# Reading an antibody interface on a nematode DUF38 protein

An arginine sat in a loop of the target, right where the antibody's heavy and light chains met. In the starting design it paired with a heavy-chain glutamate, hydrogen-bonded to the light-chain backbone and lay against side chains from both. It belonged to a DUF38 domain-containing protein from Caenorhabditis remanei, and the binder was an antibody Fv.

The target sequence: MEYKEVEKAEMRRMMDSDQWKEGKRFEFSGGPQFPVSIDNLAHLDSFRVDMKTLTNADLVMIRDILLKSTNISFGDFYMIHPIRLSDASKVFGSLNSVNSIIVKHPNPMFKFKISIDRRHFYIEKVSC

The starting design: VH: EVQLVESGGGLVQPGGSLRLSCAASGFTFSRHIMSWVRQAPGKGLEWVANIGTFESSTYYLDSLKGRFTISRDNAKNSLYLQMNSLRAEDTAVYYCAREPPYDPDLKVPWGQGTLVTVSS VL: DIQMTQSPSSLSASVGDRVTITCRASQGIDDDLAWYQQKPGKAPKLLLYAADTLQSGVPSRFSGSGSGTDFTLTISSLQPEDFATYYCQQLYDYPLTFGQGTKVEIK

Co-folded model of the target and the binder:
Amino acid sequence: MEYKEVEKAEMRRMMDSDQWKEGKRFEFSGGPQFPVSIDNLAHLDSFRVDMKTLTNADLVMIRDILLKSTNISFGDFYMIHPIRLSDASKVFGSLNSVNSIIVKHPNPMFKFKISIDRRHFYIEKVSC
Amino acid sequence: EVQLVESGGGLVQPGGSLRLSCAASGFTFSRHIMSWVRQAPGKGLEWVANIGTFESSTYYLDSLKGRFTISRDNAKNSLYLQMNSLRAEDTAVYYCAREPPYDPDLKVPWGQGTLVTVSS
Amino acid sequence: DIQMTQSPSSLSASVGDRVTITCRASQGIDDDLAWYQQKPGKAPKLLLYAADTLQSGVPSRFSGSGSGTDFTLTISSLQPEDFATYYCQQLYDYPLTFGQGTKVEIK
Repeated sequence: MEYKEVEKAEMRRMMDSDQWKEGKRFEFSGGPQFPVSIDNLAHLDSFRVDMKTLTNADLVMIRDILLKSTNISFGDFYMIHPIRLSDASKVFGSLNSVNSIIVKHPNPMFKFKISIDRRHFYIEKVSC
Repeated sequence: EVQLVESGGGLVQPGGSLRLSCAASGFTFSRHIMSWVRQAPGKGLEWVANIGTFESSTYYLDSLKGRFTISRDNAKNSLYLQMNSLRAEDTAVYYCAREPPYDPDLKVPWGQGTLVTVSS
Repeated sequence: DIQMTQSPSSLSASVGDRVTITCRASQGIDDDLAWYQQKPGKAPKLLLYAADTLQSGVPSRFSGSGSGTDFTLTISSLQPEDFATYYCQQLYDYPLTFGQGTKVEIK
């Protein structure tokens, strides 16, 4: 599913549908902020969304989603306001490189790599 | 060698259109935020637009929205600026540039610029 | 929009002098500030970003400081090749505004 500049009410109606619940890919861009809670992305295989920023609460929510995820392979949050790498590391763990963090998963067959390049917060599933 | 090369500038009448291109080489273009910045003759630098690594995350100087469109083709390592309804005040050298990353060892290239002149 | 005000607009100095250029933001921008050098007829060149991070290959006589609203570019010992115009740019929020520039002339 790909959406551009969708009203909040329309987004909420779409997310109640069976079609949404079975969706695998989603994109929201061109608006100031993805209009609903980011936990609505948890069932997707891949997504790209624009955010004003990622708050510390958003980062905690992302961490919790990833620890439970069996299906996310890629995520991209485009942030109008960059976040500090130190804020991300407080939630996800120590930096693995200049701008990346490895997040361990209960399933030992894979892990997540978070990469932060100023305005992009990338999530990638990586095989162990 | 990391390079950006602009093209597509020239003389155009008010109300006309031009498409600027920027060819990138020597780095993984698809992983970087790209910008257009302009400089009117004898004046300072003015940010025009940014595009994220994905084609739809675009942001513009407010006065240019609706007239200018930034786009990218990651398969061709190319950045574009479509300029419509051009005005005399759009006369400038247009630079493509890579937005500074967090890694200080990465080069942050600017092109040499392409001149756009809007006059009758 | 975040306005960036540079000071001074121009200066003249001798080779070997310590030069400082200031940039003030109209609101807080954390450390999301870049400094550029532009020589006549050439494209801008990034010197520093994140207020104080020196780009690889830039001479160590260039340094930056500041956070929030007040930022400084320092050239510790001015060289003949440092004749240029210097710009700050905030990278905190769109539009990513530049300062008006500071022209450095060497006597």

All the structures and outcomes here were predicted by computer, not measured. Residues are numbered sequentially along each chain, so the numbers may differ from standard antibody schemes.

That arginine was target Arg119. Beside it lay target Arg118, which formed salt bridges with heavy Glu99 and light Asp32. The antibody's CDR-H2 loop covered a set of target strands, CDR-H3 reached toward target Leu85, and the light chain faced the target loop running from Ile80 to Arg84. Each variant made one swap in the best design so far, called the template, and was compared with it.

## CDR-H2 and the light-chain rim

Heavy Ser56Leu scored far below the starting design. The serine had hydrogen-bonded to target Glu27 and Ser29, whereas with leucine the antibody could not be placed reliably. Leucine has no hydroxyl and takes up more room, so it was probably a poor match for this polar patch. The serine stayed.

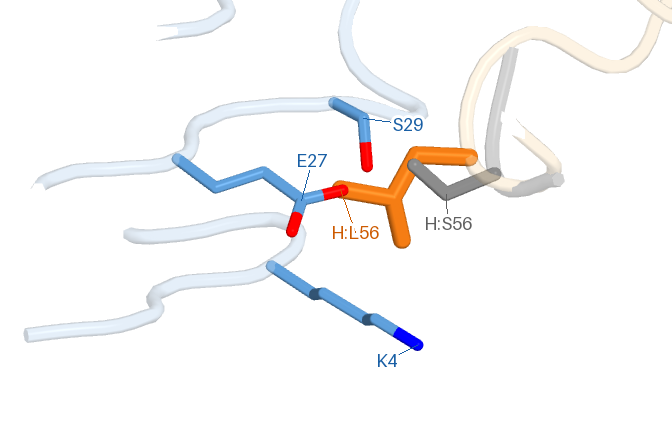
Heavy Ser56Leu is overlaid on the template's pose, with the old side chain in gray, the new one in orange and target Lys4, Glu27 and Ser29 in blue. Each close-up shows one of several predicted models, with close polar atoms joined by dashes; some don't hold up in repeat predictions, and the text doesn't count them.

Light Asp30Tyr outperformed the starting design in silico and became the template. The aspartate in CDR-L1 had only grazed target Arg84, while the tyrosine packed against it. Light Tyr92 also gained a hydrogen bond to target His81. An acid might seem the natural partner for arginine, but this one had formed no salt bridge. A longer, aromatic side chain can lie along an arginine, and that added contact may explain the gain.

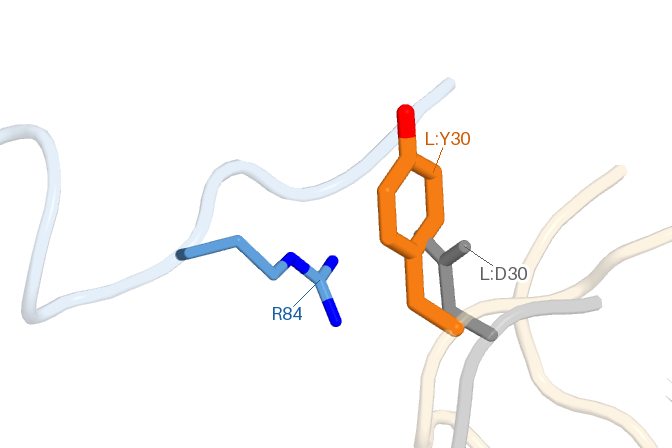
Light Asp30Tyr is shown beside target Arg84.

Heavy Tyr59Trp was predicted to be very harmful and was dropped. In the template, the tyrosine rested on target Tyr78 and Ile80; the variant yielded no dependable arrangement of the complex. Although tryptophan is also aromatic, its double ring may have been too broad for this spot. It also lacks the hydroxyl of tyrosine, which had hydrogen-bonded to target Asp50 in the starting design.

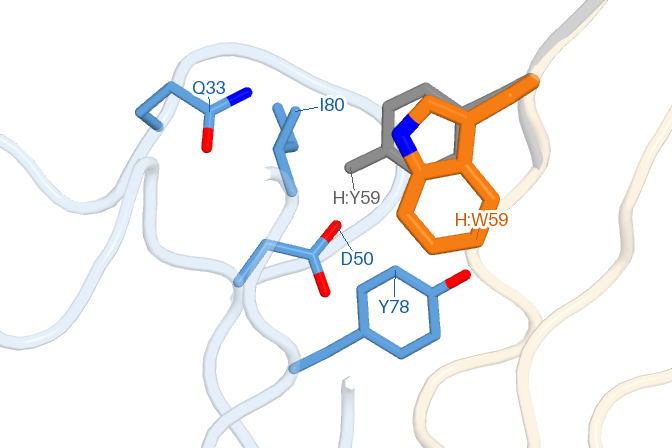
Heavy Tyr59Trp is overlaid on the template's pose near target Gln33, Asp50, Tyr78 and Ile80.

## CDR-H3 and CDR-L1 around target Arg118 and Arg84

With heavy Tyr102Glu, predicted binding was sharply reduced, so the tyrosine was kept. It had lain against target Leu85, Ile116, Asp117 and Arg118 and hydrogen-bonded to the backbone of target Ile83. The glutamate variant's position was too uncertain to assign contacts. The likely cost was trading a broad ring for a negative charge next to hydrophobic side chains and an aspartate, even with an arginine nearby.

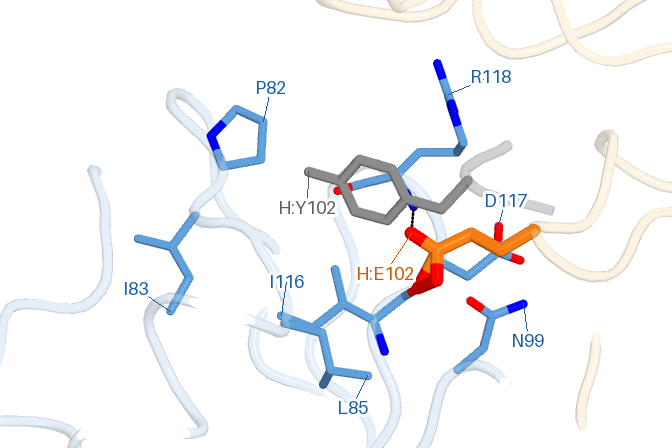
Heavy Tyr102Glu is shown among target residues including Ile83, Leu85, Ile116, Asp117 and Arg118.

Light Asp32Leu underperformed the template in silico and was set aside. The aspartate had touched target Pro82 and formed salt bridges with target Arg84 and Arg118. With leucine, the antibody docked differently, and the new side chain met target Thr55 instead. A negative charge between those arginines probably helped hold the original orientation.

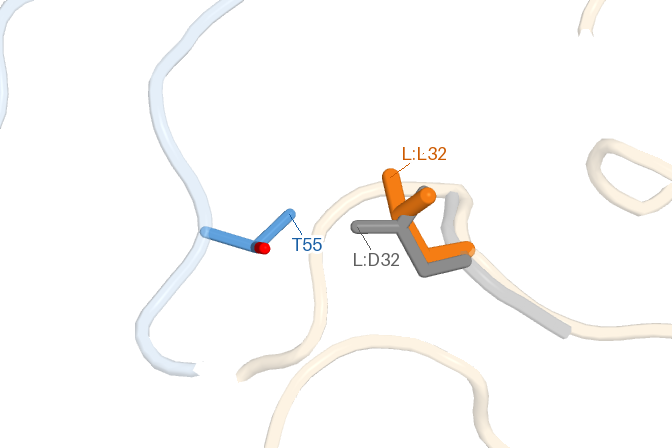
Light Asp32Leu is shown near target Thr55, with the template overlaid on the variant's pose.

Light Tyr30Phe scored far below the template, which kept its tyrosine. Where tyrosine had leaned on target Arg84, phenylalanine found no consistent partner. The antibody shifted, and target His120 lost both its packing with heavy Ile33 and its hydrogen bonds with heavy Thr53. A ring alone was evidently not enough at light position 30. A polar tip may matter there, but the tyrosine had shown no hydrogen bond to the target, so the contacts do not explain the size of the drop.

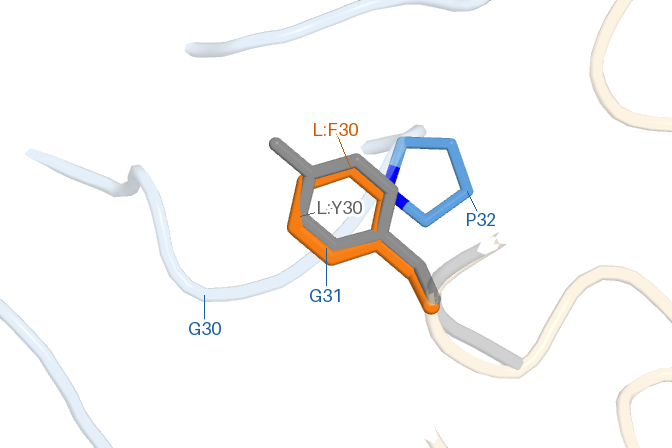
Light Tyr30Phe is shown near target Gly30, Gly31 and Pro32, with the template overlaid on the variant's pose.

## CDR-L3 and the base of CDR-H2

Light Leu91Ala greatly reduced predicted binding and was not kept. The leucine had packed against target Arg118 while its backbone hydrogen-bonded to target Arg119. No trustworthy placement emerged with alanine. Since alanine could in principle make the same backbone bond, the loss pointed to the side chain, which may have filled space and supported the loop.

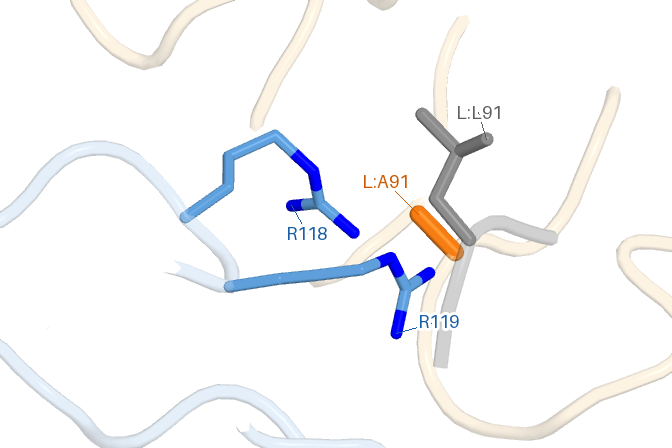
Light Leu91Ala is overlaid on the template's pose beside target Arg118 and Arg119.

Heavy Asn50Gln underperformed badly in silico, leaving the template as it was. Neither residue made a consistent contact with the target, yet the variant docked in a different way. Direct contacts offer no explanation. One possibility is that the extra methylene disturbed the antibody's own packing at the base of CDR-H2.

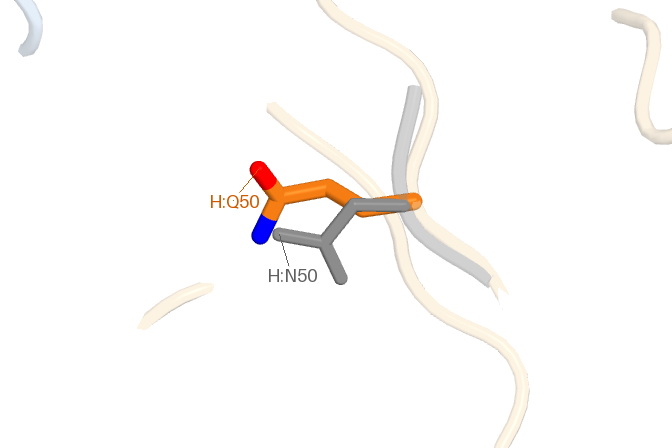
Heavy Asn50Gln is shown with the template overlaid on the variant's pose and no target residue close enough to draw.

Light Leu91Ile was predicted to be strongly harmful and was discarded. Leucine's contacts with target Arg118 and Arg119 gave way to a complex too uncertain to interpret. Isoleucine matches leucine in size and greasiness but branches closer to the backbone. Taken with the alanine result, this suggested that the position depended on shape as well as bulk.

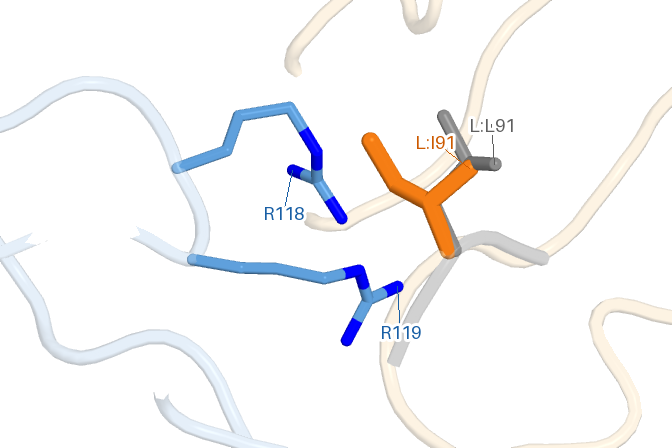
Light Leu91Ile is overlaid on the template's pose next to target Arg118 and Arg119.

Light Leu91Arg scored far below the template as well. It gave no reliable docking geometry in place of leucine's fit against target Arg118 and Arg119. Charge repulsion from those arginines could have added to the mismatch in shape. Leucine remained, having outscored a smaller residue, an isomer and a longer, charged one.

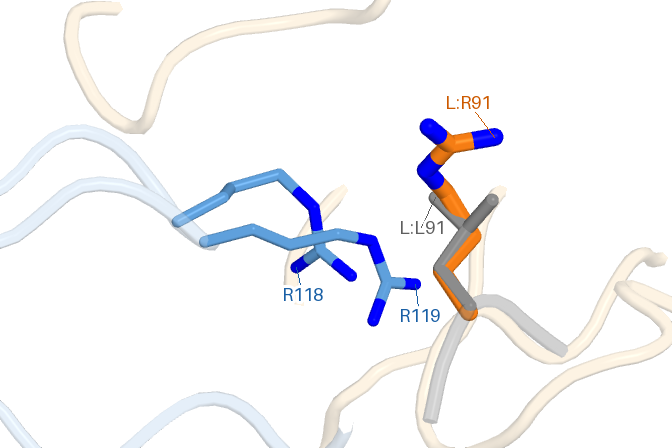
Light Leu91Arg is overlaid on the template's pose alongside target Arg118 and Arg119.

## The heavy chain near target His120 and Asp117

For heavy Thr53Ile, predicted binding fell steeply, and the swap was rejected. The threonine had nestled against target His120, hydrogen-bonding to it through both side chain and backbone. The isoleucine variant could not be positioned with any certainty. Both residues branch at the same carbon, so the missing hydroxyl, the added bulk or both were probably responsible.

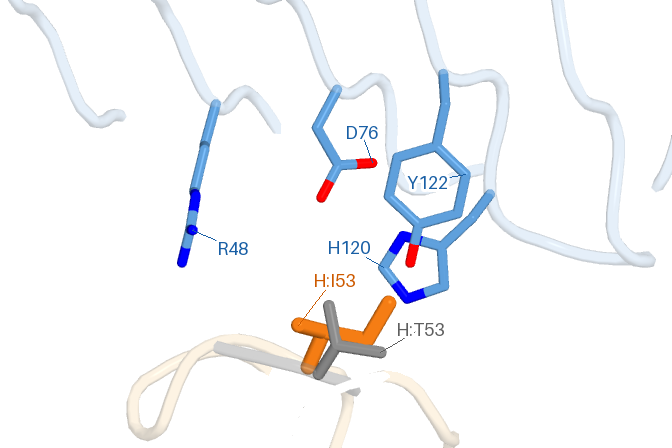
Heavy Thr53Ile is overlaid on the template's pose near target Arg48, Asp76, His120 and Tyr122.

Heavy His32Ser improved predicted binding and joined light Asp30Tyr in the template. The histidine in CDR-H1 had only brushed target Asp117, and the serine made no lasting contact with the target. No new interaction at this position accounts for the gain. A smaller residue may have let the neighbouring loops settle more comfortably.

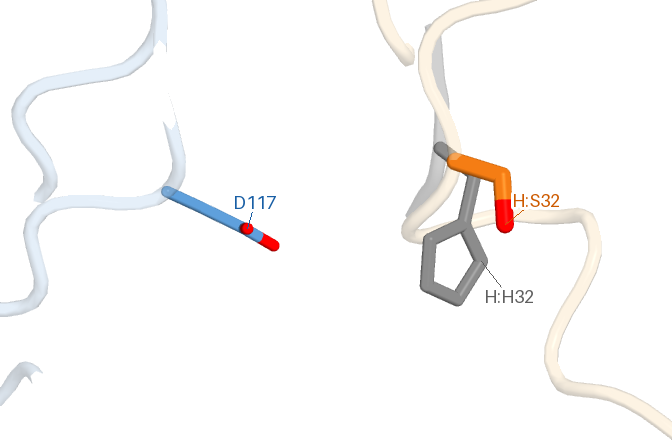
Heavy His32Ser is shown near target Asp117.

## Along the target from His81 to Leu85

Light Tyr92Thr underperformed the new template by a wide margin in silico and was dropped. The tyrosine had covered target His81 and Pro82, hydrogen-bonded to that histidine and made a backbone hydrogen bond to target Arg119. Threonine only skimmed those residues and target Ile80. Heavy Phe54 picked up a contact with target Ser29, but this apparently could not make up for losing the ring's reach and surface.

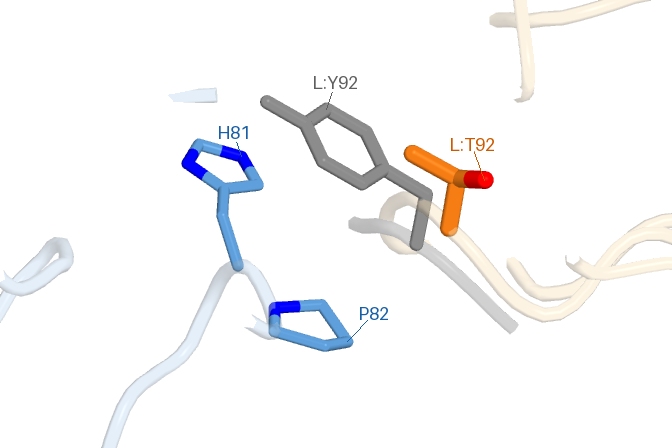
Light Tyr92Thr is shown beside target His81 and Pro82.

Light Asp93Ile was predicted to be very harmful, so the aspartate stayed. It had both touched and hydrogen-bonded to target His81, whereas isoleucine held no consistent contact. Hydrogen bonds also disappeared between light Tyr92 and target His81, heavy Thr53 and target Tyr122, and heavy Tyr59 and target Asp50. This polar contact may therefore have helped align both antibody chains on the target.

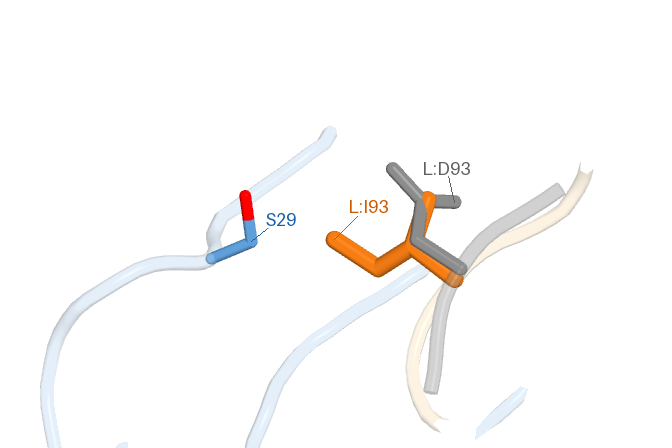
Light Asp93Ile is shown near target Ser29, with the template overlaid on the variant's pose.

Heavy Tyr102Phe left predicted binding essentially unchanged, and the template kept its tyrosine. Phenylalanine lost the hydrogen bond to the backbone of target Ile83 but preserved the packing against target Leu85, Ile116, Asp117 and Arg118. Alongside the glutamate result, this suggested that the ring did most of the work. The same loss of a hydroxyl had been costly at light position 30, a reminder that how conservative a swap is depends on its surroundings.

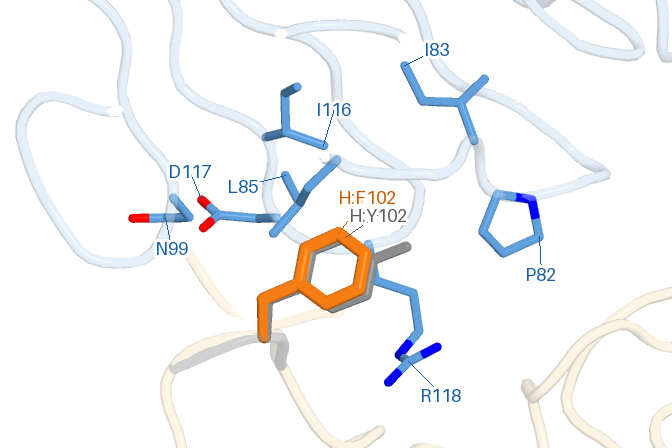
Heavy Tyr102Phe is shown among target residues including Ile83, Leu85, Ile116, Asp117 and Arg118.

## The whole interface

The best design carried light Asp30Tyr/heavy His32Ser. It scored far above the starting design, and its interface was predicted with confidence.

The final sequence: VH: EVQLVESGGGLVQPGGSLRLSCAASGFTFSRSIMSWVRQAPGKGLEWVANIGTFESSTYYLDSLKGRFTISRDNAKNSLYLQMNSLRAEDTAVYYCAREPPYDPDLKVPWGQGTLVTVSS VL: DIQMTQSPSSLSASVGDRVTITCRASQGIYDDLAWYQQKPGKAPKLLLYAADTLQSGVPSRFSGSGSGTDFTLTISSLQPEDFATYYCQQLYDYPLTFGQGTKVEIK

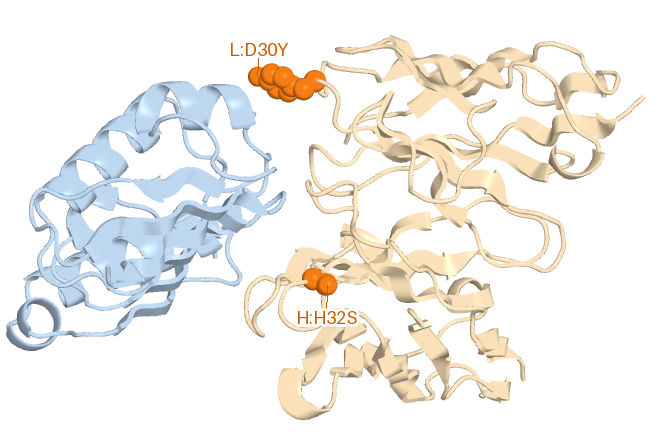
The final complex is shown with the target in pale blue, the antibody in pale orange and the side chains from light Asp30Tyr/heavy His32Ser as orange spheres.

Against this target, the predictions favored acidic partners for the arginines. In the final design, heavy Glu99 paired with target Arg118 and Arg119, light Asp32 with target Arg84 and Arg118, and light Asp31 with target Arg84, though of these only light Asp32 was tested. Around those charges, they favored well-fitted packing: tyrosine at light 30, light 92 and heavy 59, leucine at light 91, and either tyrosine or phenylalanine at heavy 102.

Small hydrogen-bonding side chains were preferred at the polar patches, with heavy Ser56 facing target Glu27, heavy Thr53 facing target His120 and light Asp93 facing target His81. Just off the contact surface, serine was preferred at heavy 32 and asparagine at heavy 50. The predictions argued against making the polar contacts hydrophobic, replacing packed rings with short or charged side chains, enlarging heavy Tyr59, removing the hydroxyl of light Tyr30, and changing the shape or charge of light Leu91.